The surface of YfnB (from Bacillota) that this nanobody covered was mostly helical, with a phenylalanine and a tyrosine lying among arginines and acidic side chains. All structures and outcomes here were computed, not measured, and real binding may differ.

Target sequence: MKYDIILLDADETLMDFPDAEHQALVRTFEDHHLTLTPSIDQLYQQINSGLWKQFEQQLITRKQLLSTRFAQLFDTLGITGIDSENFNREYLFNLGYGSKTMPYAQECCQQLYQAGCRLYILTNGVAATQRRRLDASGLMPYFSGIFVSEESGYQKPLKEYFDYVFARIPDFDRQRALMVGDSLSSDIEGARRAGVDACWLNLHDKQPPEGLPIRFTISSLRQLPDIILHGAESFQVYKEEKK

Starting nanobody: EVQLVESGGGLVQAGGSLRLFCAASGFTFSDYPFAWLRQAPGKRREWVADISFGGYTGYADSVKDRFTISRDNAKNTVSLQMNSLKPEDTAIYFCARINVDDLESSWHYEGAVDYWGQGTQVTVSS

Numbering runs sequentially along each chain, with no antibody scheme. At the start, CDR2 lay against the target's Y97, all three CDRs met its F93, and CDR3 extended to the helix carrying its A128 and R132. Each candidate was built on and compared with the current lead, initially this starting nanobody.

The first candidate carried D31L in CDR1, and predicted binding was essentially unchanged. Neither the aspartate nor the leucine kept up a contact with the target, so trading a charge for a hydrophobic side chain apparently had little to act on. The edit was not kept.

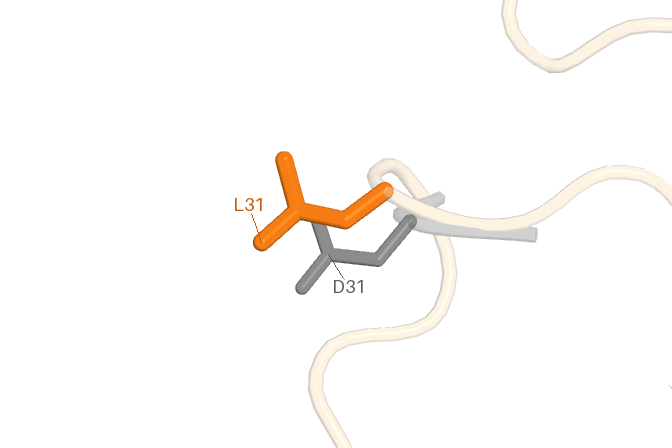
D31L, with no target residue near enough to draw; close-ups show the old side chain in gray, the new one in orange and target residues in blue. Dashes in these pictures mark polar contacts in a single prediction; the discussion ignores those that don't recur across predictions.

Combining D50W in CDR2 with E104D in CDR3 gave a candidate that ranked far worse. Binder D50 had hydrogen-bonded to target Y97 and formed a salt bridge with R132, while binder E104 had rested against target L92. The edited nanobody could not be placed reliably. Tryptophan removes the charge and adds much bulk, which makes it a plausible culprit, but the shorter side chain at 104 may also have mattered.

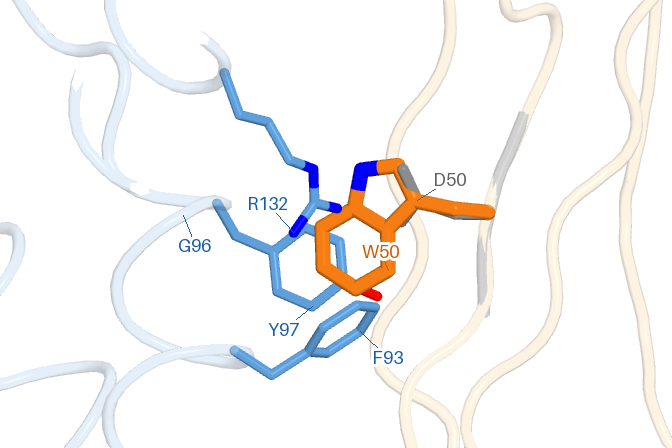
D50W laid onto the earlier design's pose, with target F93, G96, Y97 and R132.

T57W in CDR2 together with H108D in CDR3 improved predicted binding, and this candidate became the current lead. The threonine had grazed target Y97, and the tryptophan brushed both Y97 and R132. The aspartate lightly met target A128, where histidine had made no lasting contact. Elsewhere, binder E104 gained a salt bridge to target R62. CDR3 may have settled differently, but neither edit could be credited separately.

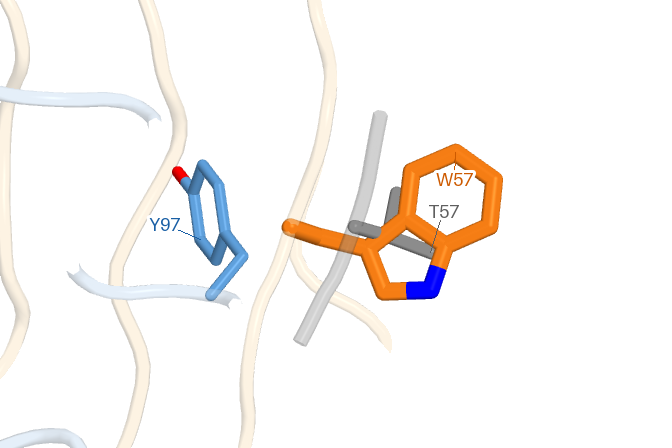
T57W beside target Y97.

With D108Y, predicted binding was weaker, so the aspartate stayed. The tyrosine lay against target R132, a fuller contact than the aspartate's touch on A128. However, binder L103 left target F93, binder Y109 left target A128, and binder E104 lost its salt bridge and ended up near the like-charged target E150. Accommodating the ring seems to have cost the rest of the loop more than it gained.

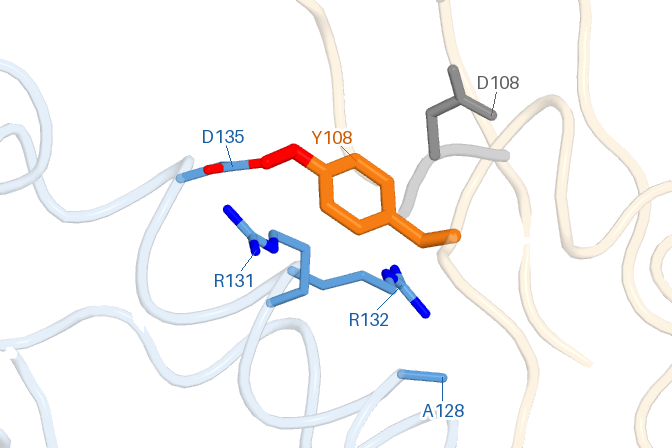
D108Y with the old binder laid onto the new pose, near target A128, R131, R132 and D135.

D31L was then tried on the lead containing W57 and D108, where it ranked better and was carried forward. The aspartate had no stable partner, whereas the leucine just reached target N86. So faint a contact hardly explains the gain. Since the same edit had made no difference earlier, its value appeared to depend on the rest of the binder.

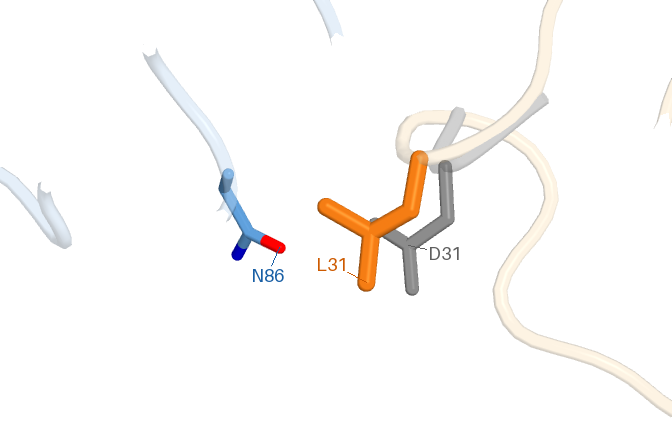
D31L beside target N86.

The CDR3 edit Y109D was predicted to destabilize the complex severely. The tyrosine had rested against target A128 and R132, and with aspartate no dependable binding arrangement emerged. An acid near an arginine can look attractive, but a short carboxylate probably could not replace the broad surface that a ring offers to alanine and to the flank of arginine.

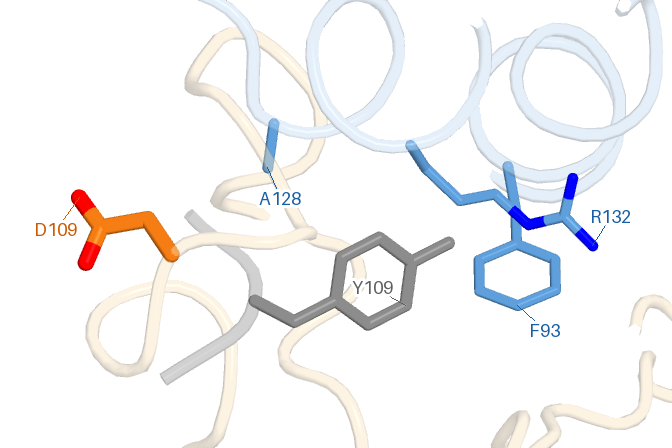
Y109D laid onto the earlier design's pose, with target F93, A128 and R132.

A candidate pairing D50W with Y109D ranked far below the current lead. In that lead, binder D50 touched target F93 and made its polar links to Y97 and R132, while binder Y109 covered target A128 and R132. The double variant's position was uncertain. Both edits replaced a partner of R132, and nothing suggested that a ring at 50 and an acid at 109 could substitute for the reverse.

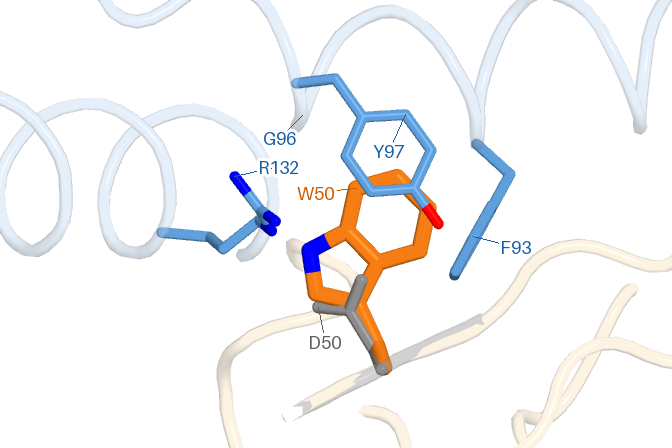
D50W overlaid on the earlier design's pose, among target F93, G96, Y97 and R132.

Predicted binding was sharply reduced by V100M in CDR3. Valine had fitted against target R89 and F93, and the methionine variant had no trustworthy placement. Both residues are hydrophobic, so shape was the likelier issue: a compact, branched side chain may have suited a space that a longer, flexible one did not.

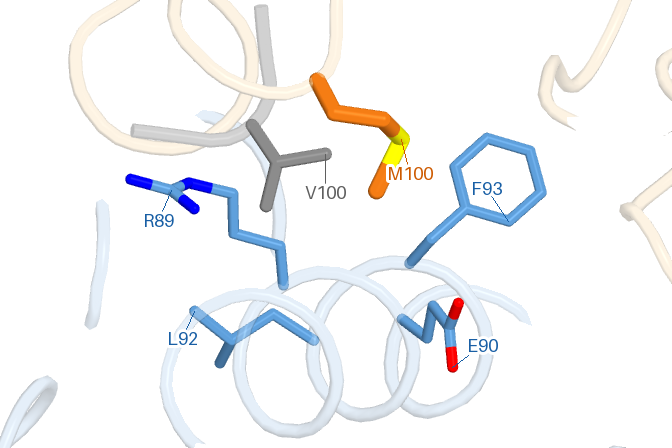
V100M with target R89, E90, L92 and F93.

Back in CDR1, L31S ranked far worse. Serine lost the leucine's glancing contact with target N86, and other losses appeared farther away. Framework W47 came off target R132, binder L103 lost its backbone hydrogen bond to target A128, and binder Y109 also parted from A128. In this background, position 31 may have influenced how the whole nanobody sat, although its own contact could not account for so large a drop.

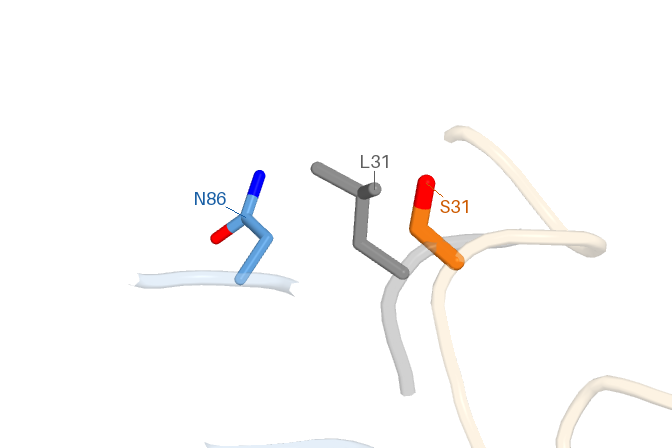
L31S beside target N86.

P33N, also in CDR1, made predicted binding much weaker. Proline had sat against target F93, and the asparagine variant could not be positioned with confidence. Proline supplies a small nonpolar ring and restrains the backbone, and a more flexible, polar residue presumably gave up both benefits.

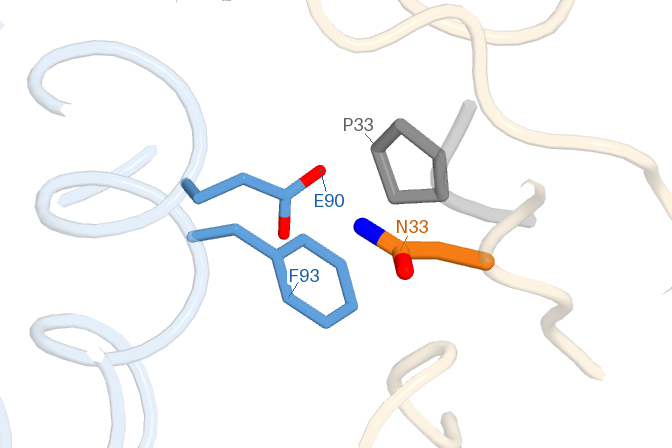
P33N with target E90 and F93.

The candidate with D108Q ranked much worse than the current lead. The aspartate had been in light contact with target A128 and R131, while glutamine left the binding geometry unresolved. A negative charge may have suited this arginine-bearing helix, consistent with tyrosine also losing to aspartate. Still, the starting design had managed with histidine, and these slight contacts did not explain the size of the effect.

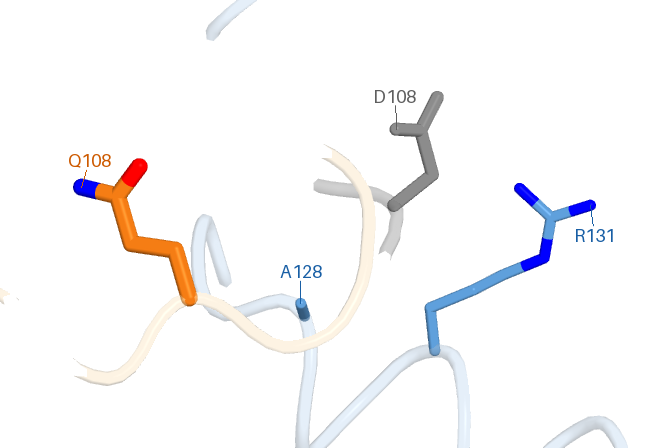
D108Q laid onto the earlier design's pose, with target A128 and R131.

F53Y in CDR2 left predicted binding about the same, and phenylalanine was retained. The original ring lay against target E90, whereas tyrosine also met R89 and F93. The wider contact brought no clear benefit, suggesting that the shared aromatic ring did the useful work and the hydroxyl added little.

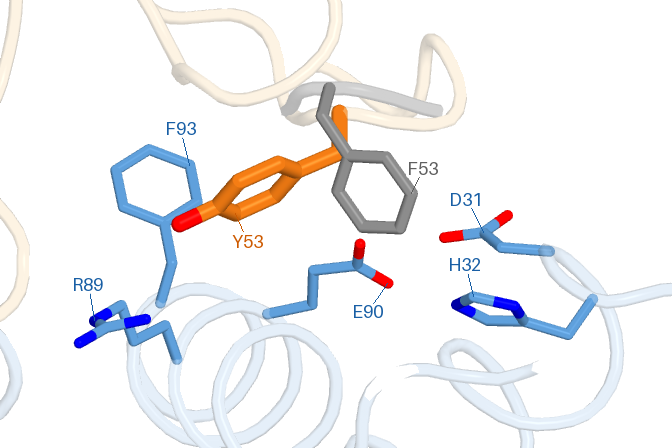
F53Y with target D31, H32, R89, E90 and F93.

Farther along CDR2, G58D greatly reduced predicted binding. Glycine had only skimmed target Y97 and R132. Aspartate pressed more closely against Y97, and binder L103 gained packing with target A128, but binder W47, D50 and Y109 lost their respective contacts with target R132, F93 and A128. Adding a charged side chain where there had been none probably pushed neighbouring parts of the interface out of place.

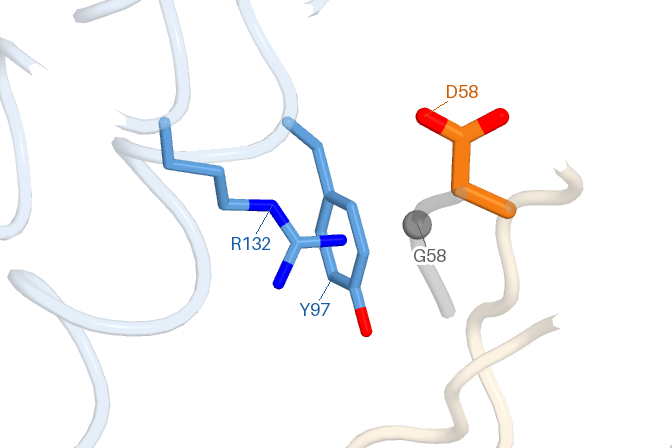
G58D with target Y97 and R132.

Y56R, in the same loop, was predicted to destabilize the complex substantially. Tyrosine had lain against target R27 and Y97, hydrogen-bonding to R27. Arginine kept the packing and a backbone hydrogen bond to Y97, and added salt bridges to target E30 and D31. Yet the hydrogen bond to R27 disappeared, binder V100 left target F93, and binder Y109 left target A128. The new charge pairs apparently did not repay those losses.

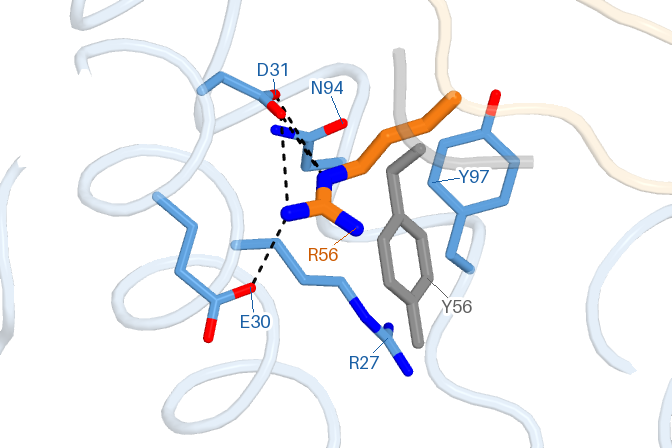
Y56R with target R27, E30, D31, N94 and Y97.

With I51E in CDR2, predicted binding was far weaker. Isoleucine had made only marginal contact with target F93 and Y97, yet the glutamate variant yielded no convincing complex. This position usually faces into a nanobody's core, so a charge there may have disturbed the support for its neighbours D50 and S52.

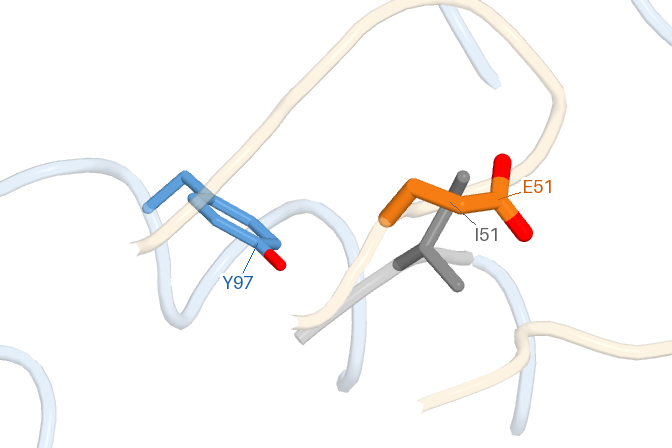
I51E beside target Y97.

D102L in CDR3 ranked better and became the current lead. Neither side chain held a persistent contact with the target, so direct contacts did not explain the improvement. One possibility is that removing a charge between binder D101 and E104 eased repulsion within an acidic loop.

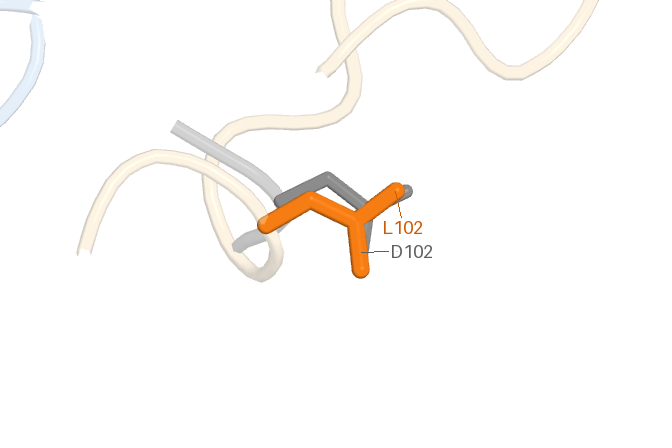
D102L, with no target residue close enough to be drawn.

That candidate was the best overall, carrying D31L, T57W, D102L and H108D. It ranked far better than the start, and its interface was predicted with moderate confidence.

Final sequence: EVQLVESGGGLVQAGGSLRLFCAASGFTFSLYPFAWLRQAPGKRREWVADISFGGYWGYADSVKDRFTISRDNAKNTVSLQMNSLKPEDTAIYFCARINVDLLESSWDYEGAVDYWGQGTQVTVSS

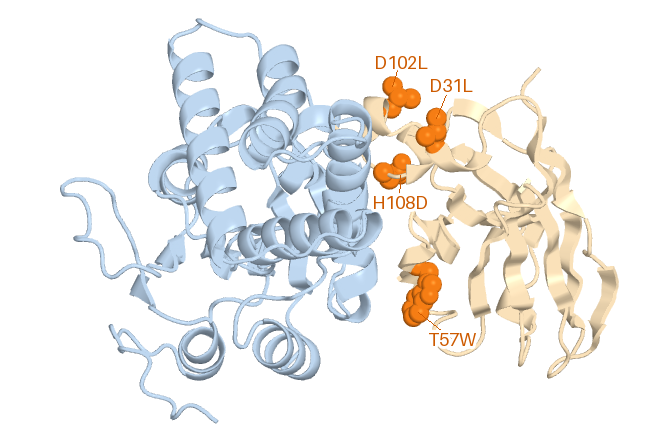
The whole final complex, with the target in pale blue, the binder in pale orange and side chains that differ from the start as orange spheres.

Overall, the predictions favored a close fit around target F93 and Y97. Binder P33, F53, I98, V100, L103 and Y109 surrounded F93 with nonpolar and aromatic surface, while D50, S52 and Y56 hydrogen-bonded to Y97. The binder's acidic D50, D101 and E104 paired with target R132, R89 and R62, respectively, and the backbone of binder L103 and S106 held target A128.

The preferred side chains were proline at 33, compact valine at 100, tyrosine at 56 and 109, and either phenylalanine or tyrosine at 53. Aspartate at 50 also looked worth keeping, though it was only ever changed alongside another edit. At positions with little or no direct contact, the predictions favored leucine at 102, aspartate at 108 (introduced with W57) and, in that background, leucine at 31. They argued against a charge at 51 or 58, a longer side chain at 100, small polar replacements at 31 or 33, and trading an interface tyrosine for a charged residue, even where that offered new salt bridges.